# Side-chain changes in a nanobody designed against a Burkholderia Rap1a domain protein

The starting design was a 120-residue nanobody (VHH) with no well-defined position on its target, a Rap1a immunity protein domain-containing protein from Burkholderia. Target and binder were modeled together, so every structure and binding outcome reported here is a prediction, not a measurement.

Target sequence: MRWCTRLSAAMVAAATFSAIVPHMQARAATPSADVYRPLTAEALLSGIDNGTLAGSEEGEVRQRTISTNRATSFIYGVADTTAGMAWCPPPRMAATELVVATYGYLTKLSPRDLQAPAAPLITRALKTAYPCIR

Starting nanobody: QVQLQESGGGLVQAGGSLRLSCAASGSTSGLLYLGWYRQAPGKQRELLASIGISGKTNYADSVKDRFTISRDNAKNTVYLQINSLKPEDTAVYYCNSAVLYFIDGIEDYWGQGTQVTVSS

Here is the predicted structure of the unmutated complex.
């Protein structure tokens, strides 16, 4: 006796991947990730020392490099807007001298003072290191 | 354009020490990091130590108790003191520098390498 088994092998068993539902976490931890807040001096220093301005996508060396680049670009922006007014660059100043002067100044501040916005403190650091002669 | 020149390699007995030097020349005003890597035959290049613009140092766990990185900014030179050398430290040692040119332009520069050979 011949029986033709007509099983419509219905929907293929691709359902095995639905057995594990990843932990779906709403973004409750970042209710306004893009809300503007001034960068603090502590966050700037941590960006230079600990790579905390780079995110978590890269390897350790690359994170530190990207984070330091972001921190130094912030310092350059403050320096560019204040040069010749709040402080005076000497002739032929190397750009890295801005970072060294800022870092040296900020690392001497108390933890409480480091909670303040970085930009005014960068300006103060540059004024201290490179005052305008009047 | 940055040029890096390593020196200080050579043949040393196990348990010995060497001091590697890396002199940076050219357009060095944008230097962010200086680092030391090594590559043994048939192995991937590995990071050993780095020193950032702030002076902050970082070490691979495999060498942190034996190697010391330092920087002489007046000479634009970075040193790697390598102590308690073992035959497995035999490799070509490379100096590396990261330089900032513009907002998204970080360039890596490499020296030619210096051979360190540790005899048992």
């Amino acid at each position: 006796m011949r029986w033709c088994t007509r099983l419509s092998a219905a929907m293929v068993a691709a359902a095995t991947f639905s057995a594990i539902v990843p932990h779906m976490q709403a973004r409750a931890a970042t209710p306004s990730a893009d809300v503007y807040r001034p960068l603090t001096a502590e966050a700037l220093l941590s960006g230079i020392d600990n790579g905390t301005l780079a995110g978590s996508e890269e390897g350790e060396v690359r994170q530190r490099t990207i984070s330091t680049n972001r921190a130094t670009s912030f310092i350059y922006g403050v320096a560019d807007t204040t040069a010749g007014m709040a402080w005076c660059p000497p002739p032929r100043m190397a750009a890295t001298e801005l970072v060294v002067a800022t870092y040296g100044y900020l690392t001497k501040l108390s933890p409480r003072d480091l909670q303040a916005p970085a930009a005014p403190l960068i300006t103060r650091a540059l004024k201290t290191a490179y005052p305008c002669i009047r | 354009q940055v040029q890096l020149q390593e020196s200080g390699g050579g043949l040393v007995q196990a348990g010995g020490s060497l001091r590697l030097s890396c002199a940076a020349s050219g357009s060095t005003s944008g230097l962010l990091y200086l680092g030391w890597y090594r590559q043994a035959p048939g192995k991937q290049r590995e990071l050993l130590a780095s020193i950032g613009i702030s002076g902050k140092t970082n070490y691979a766990d495999s060498v942190k108790d034996r190697f010391t990185i330092s920087r002489d900014n007046a000479k634009n030179t970075v040193y790697l003191q390598i102590n308690s050398l073992k035959p497995e430290d035999t490799a070509v040692y490379y100096c590396n520098s990261a330089v900032l040119y513009f907002i998204d332009g970080i360039e890596d520069y490499w020296g030619q390498g210096t051979q360190v050979t540790v005899s048992s």

Each mutant was made from, and compared with, the best design up to that point, called the incumbent. Numbering runs sequentially along each chain rather than following an antibody scheme, and residues belong to the binder unless labeled as the target's.

## 1. G30A and Y33R

Changing G30A and Y33R together in CDR1 was expected to leave affinity about the same. Like the starting design, the mutant had no reliable placement on the target, so there were no contacts to interpret. The starting design remained the incumbent.

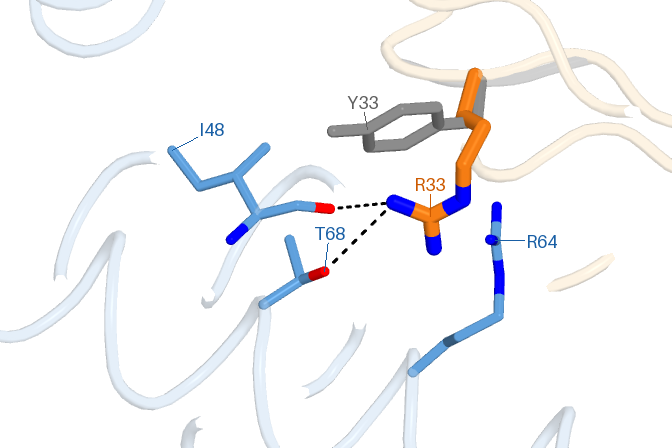
Y33R near target I48, R64 and T68, with the old binder laid onto the new pose, the old side chain gray, the new one orange and target residues blue. These views use one predicted model apiece and draw its polar contacts as dashes; only those that persist from model to model count as bonds in the text.

## 2. Y33R

On its own, Y33R was expected to enhance affinity. The complex now had a defined pose, in which R33 hydrogen-bonded to the backbone of target I48 and packed against target R64 despite their like charges. Arginine's long reach and hydrogen-bond donors may have supplied an anchor that tyrosine could not. G30A had apparently cancelled this gain in mutant 1, for reasons that were unclear. Y33R was carried forward.

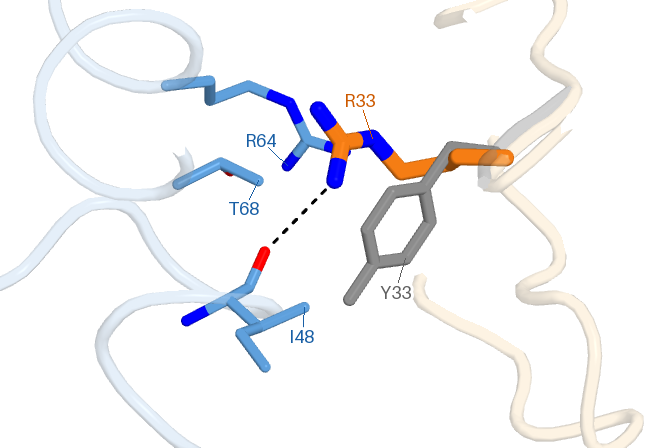
Y33R with target I48, R64 and T68, the old binder overlaid on the new pose.

## 3. I53F

The CDR2 change I53F was expected to reduce affinity. I53 had packed against target V100, whereas the phenylalanine mutant could not be placed with confidence. Both side chains are hydrophobic, and the contacts did not explain why the larger one fared worse in this background. The incumbent was retained.

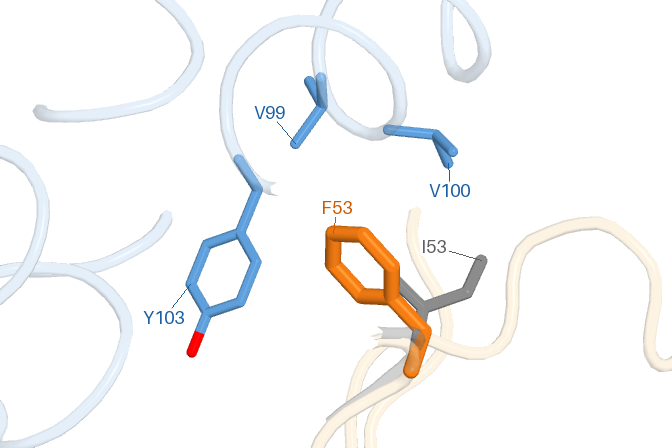
I53F beside target V99, V100 and Y103.

## 4. G105T

With G105T in CDR3, a large reduction in affinity was expected. G105 had only grazed target N69, yet replacing it left the pose unresolved. Glycine takes little room and permits unusual backbone angles, so its role may have been to shape the loop. The change was dropped.

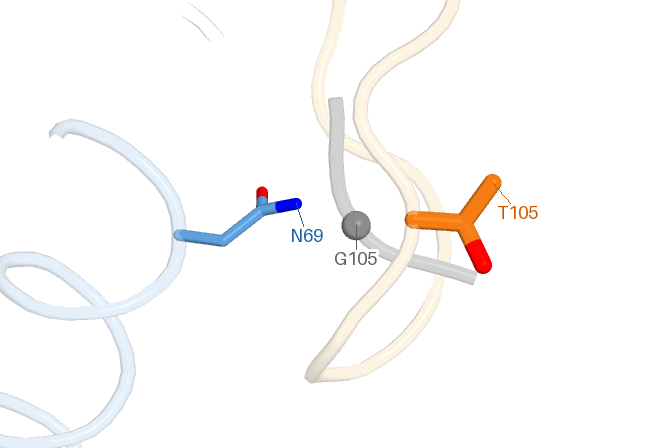
G105T near target N69, with the mutant laid onto the earlier design's pose.

## 5. K56Y and N58E

The CDR2 pair K56Y and N58E was expected to reduce affinity sharply. K56 had packed against target D49 and formed a salt bridge with it, while N58 lightly touched target D49 and N50. The mutant had no dependable pose. Removing a positive charge and adding a negative one beside an aspartate was plausibly unfavorable, although the two effects could not be separated. Neither change was kept.

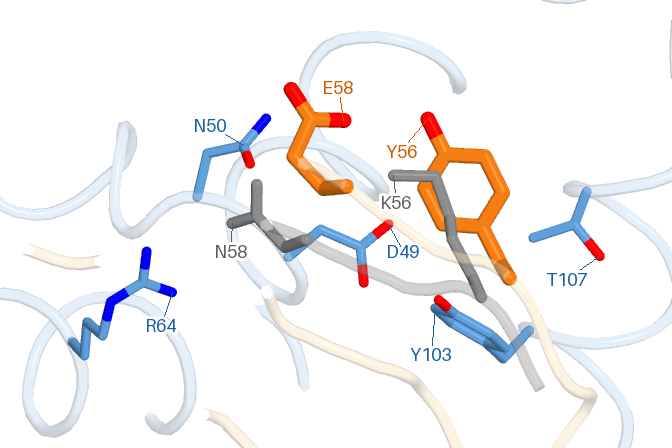
K56Y and N58E among target D49, N50, R64, Y103 and T107.

## 6. G105S

G105S was expected to lower affinity greatly. The faint contact of G105 with target N69 again gave way to an uncertain placement. Serine is small and unbranched, so this result strengthened the inference that the loop needed glycine itself. The incumbent stood.

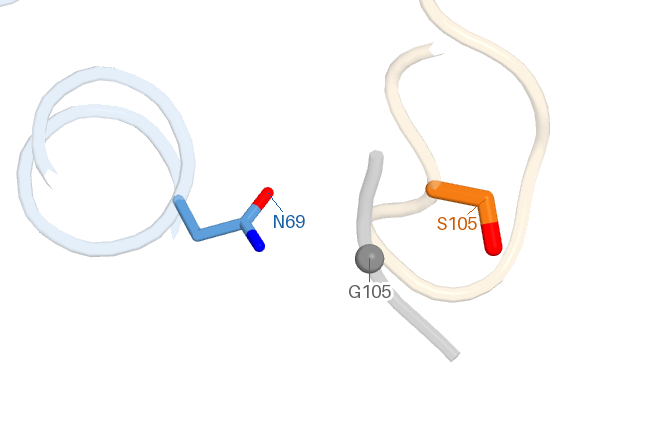
G105S next to target N69.

## 7. N58Y and L100T

Combining N58Y in CDR2 with L100T in CDR3 brought a steep fall in expected affinity. N58 had sat at the margin of target D49 and N50, but L100 had packed against target T72, T96 and V99. No clear pose emerged for the mutant. A shorter, more polar threonine probably covered that patch less well, though the tyrosine could also have contributed. Both changes were discarded.

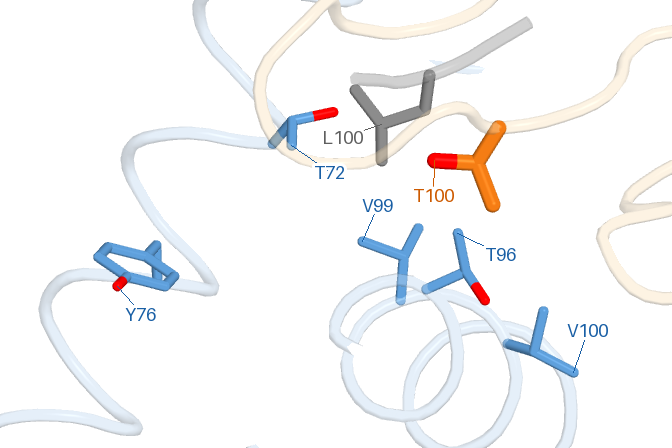
L100T with target T72, Y76, T96, V99 and V100.

## 8. L32V

Affinity was expected to drop substantially with L32V in CDR1. L32 had made only slight contact with target T68 and V99, and the valine mutant lacked a settled pose. Such marginal contacts did not account for the size of the loss; leucine may instead have supported the loop's conformation. L32 was retained.

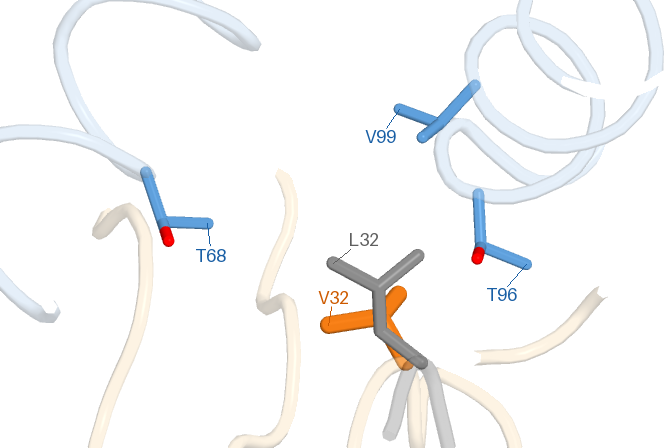
L32V near target T68, T96 and V99.

## 9. N58S and G105T

Together, N58S and G105T were expected to reduce affinity severely. The incumbent had light contacts from N58 to target D49 and N50 and from G105 to target N69, while the mutant's position was indeterminate. G105T alone had already caused a large predicted loss, so little could be learned about serine at position 58. The incumbent was unchanged.

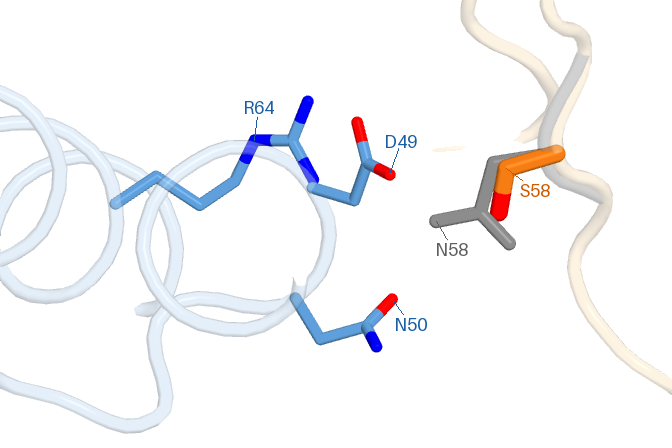
N58S near target D49, N50 and R64, with the mutant superimposed on the earlier design's pose.

## 10. S29N and R33I

The CDR1 changes S29N and R33I were expected to reduce affinity by a wide margin. S29 had merely brushed target T96, whereas R33 had bonded to the backbone of target I48 and lain against target R64. The mutant lost its defined pose. Because an isoleucine side chain cannot donate a hydrogen bond, R33I was the likelier cause, though it was not tested alone. The pair was set aside.

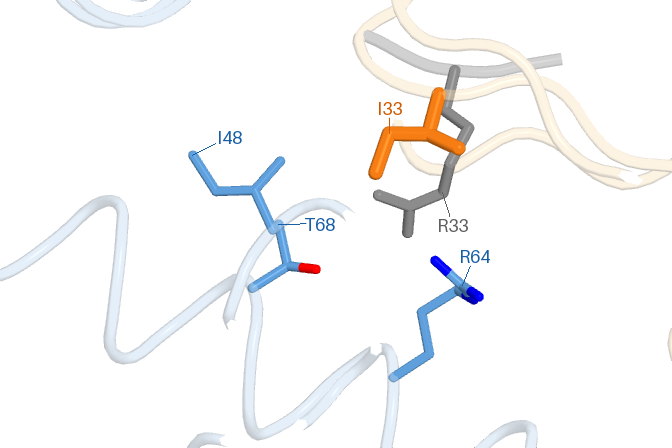
R33I with target I48, R64 and T68.

## 11. G30L and I106T

G30L in CDR1, paired with I106T in CDR3, was expected to enhance affinity. Where G30 had scarcely reached target T96, L30 packed against target T96 and V100. I106 had packed against target T65, T68 and N69. T106 kept the packing on target T68 and the backbone hydrogen bond to target N69, and added another hydrogen bond to that asparagine.

Elsewhere, L32 gained packing on target I48, I53 on target Y103, and D108 on target V61. Better nonpolar coverage and a hydroxyl suited to a polar neighbor could each have helped, but neither change was isolated. This mutant became the incumbent.

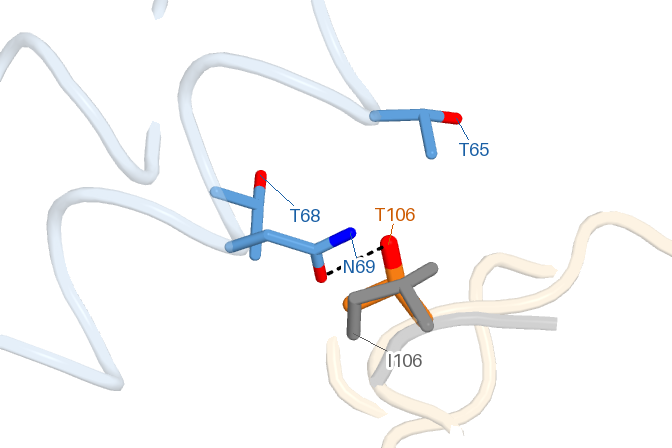
I106T alongside target T65, T68 and N69.

## 12. G52L and G105H

A major reduction in affinity was expected from G52L in CDR2 combined with G105H in CDR3. The glycines had been in glancing contact with target Y103 and N69, respectively, and the mutant could not be positioned reliably. Given the earlier results at position 105, histidine may have been enough to cause the loss, leaving the effect of L52 unknown. Neither change was adopted.

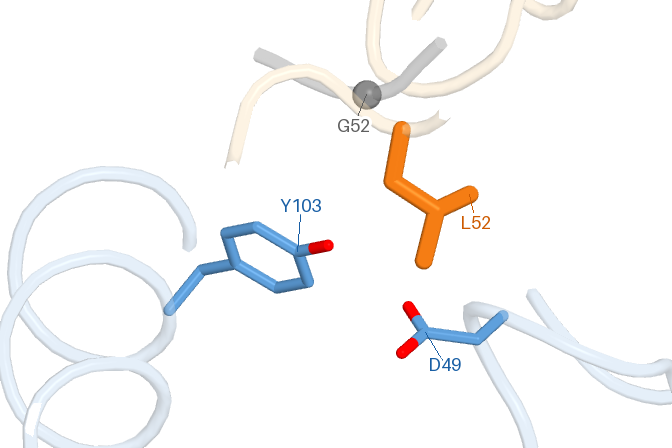
G52L beside target D49 and Y103.

## 13. G52N and S54A

Making G52N and S54A in CDR2 was expected to enhance affinity. G52 had hardly touched target Y103, but N52 packed against it and hydrogen-bonded to both target D49 and Y103. A54 packed on target Y103 as serine had.

R33 lost its bond to target I48 and gained a salt bridge with target E60, while L32 lost its packing on target I48. Y37 and N96 each gained a hydrogen bond to target R64. The asparagine amide at position 52 seemed well matched to its two polar partners, although the gain could be assigned only to the pair. Both changes were carried forward.

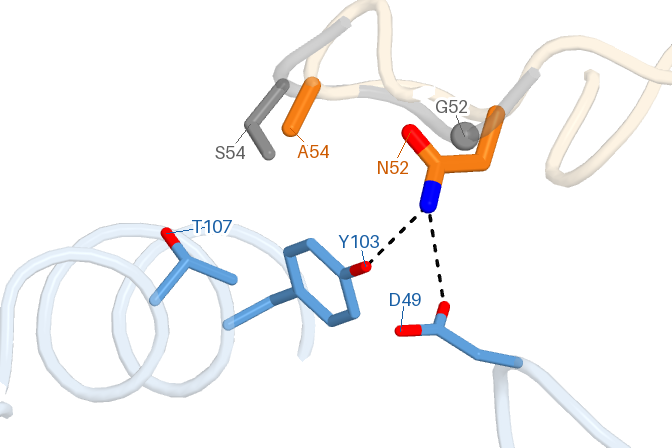
G52N and S54A with target D49, Y103 and T107.

## 14. I53F

Introduced into the new incumbent, I53F was expected to enhance affinity greatly. I53 had by then kept only a slight contact with target V100, whereas F53 packed against both target V100 and Y103. K56 also regained its packing on target D49.

The same change had reduced expected affinity in mutant 3. The intervening changes, perhaps those at neighboring positions 52 and 54, may have positioned the loop so that an aromatic ring could fill space left by isoleucine. The mutant replaced the incumbent.

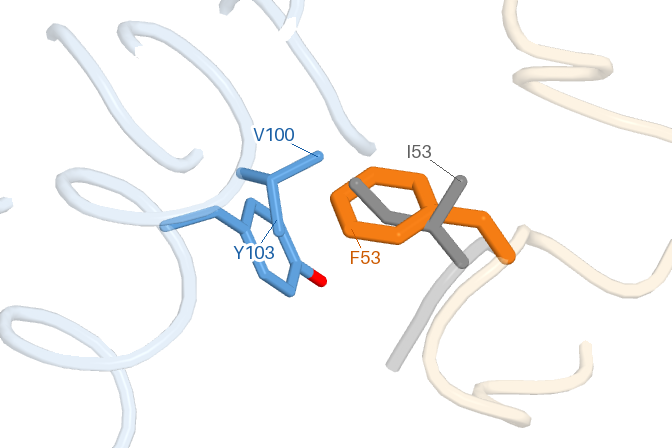
I53F against target V100 and Y103.

## 15. L30R and L100D

L30R in CDR1 with L100D in CDR3 was expected to reduce affinity markedly. L30 had packed on target T96 and V100, and L100 on target T72, T96 and V99. The mutant adopted a different pose, in which R30 made no consistent target contact and D100 packed against and hydrogen-bonded to target N69. Charged side chains probably suited the valine and threonine surface poorly, though their separate effects were unknown. The incumbent was kept.

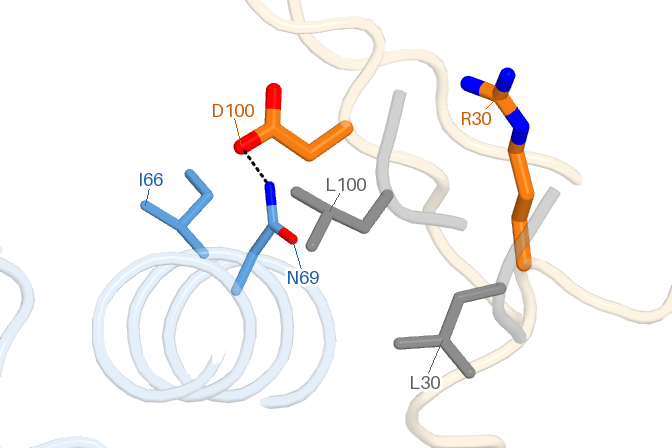
L100D and L30R with target I66 and N69, the old binder laid onto the new pose.

## The final design

Mutant 14 was the best overall, carrying G30L, Y33R, G52N, I53F, S54A and I106T. It had a confidently modeled interface and was expected to bind far more tightly than the starting design.

Final nanobody: QVQLQESGGGLVQAGGSLRLSCAASGSTSLLLRLGWYRQAPGKQRELLASINFAGKTNYADSVKDRFTISRDNAKNTVYLQINSLKPEDTAVYYCNSAVLYFIDGTEDYWGQGTQVTVSS

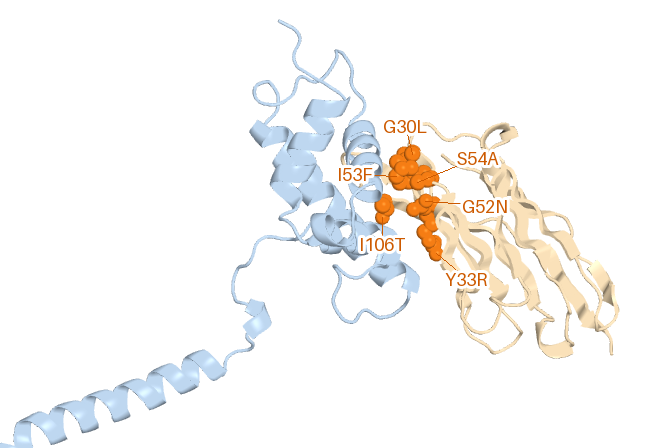
The whole final complex, with the target pale blue, the binder pale orange and side chains that differ from the start shown as orange spheres.

## What the predictions favored against this target

The predictions favored hydrophobic side chains over one part of a helical site. L30 and L100 together covered target T72, T96, V99 and V100, and F102 packed on target Y76 and A95. F53 lay against target V100 and Y103, with the small A54 also on that tyrosine, but phenylalanine helped only after other changes were in place.

The polar part of the site favored complementary charges and hydrogen bonds. R33 paired with target E60, K56 with target D49, and D108 with target R64. N52 bridged target D49 and Y103, T106 bonded to target N69, and N96 to target R64. From the framework, Y37 bonded to target E60 and R64, while L47 and W110 packed on target E60 and V61, respectively. Of these polar and framework residues, only R33 was tested through a single change.

The clearest things to avoid were replacing G105 and shortening L32 to valine, even though both had barely contacted the target when changed. Paired changes also argued, less directly, against giving up R33 or K56, placing an acid near target D49, or putting polar or charged side chains in place of L30 and L100.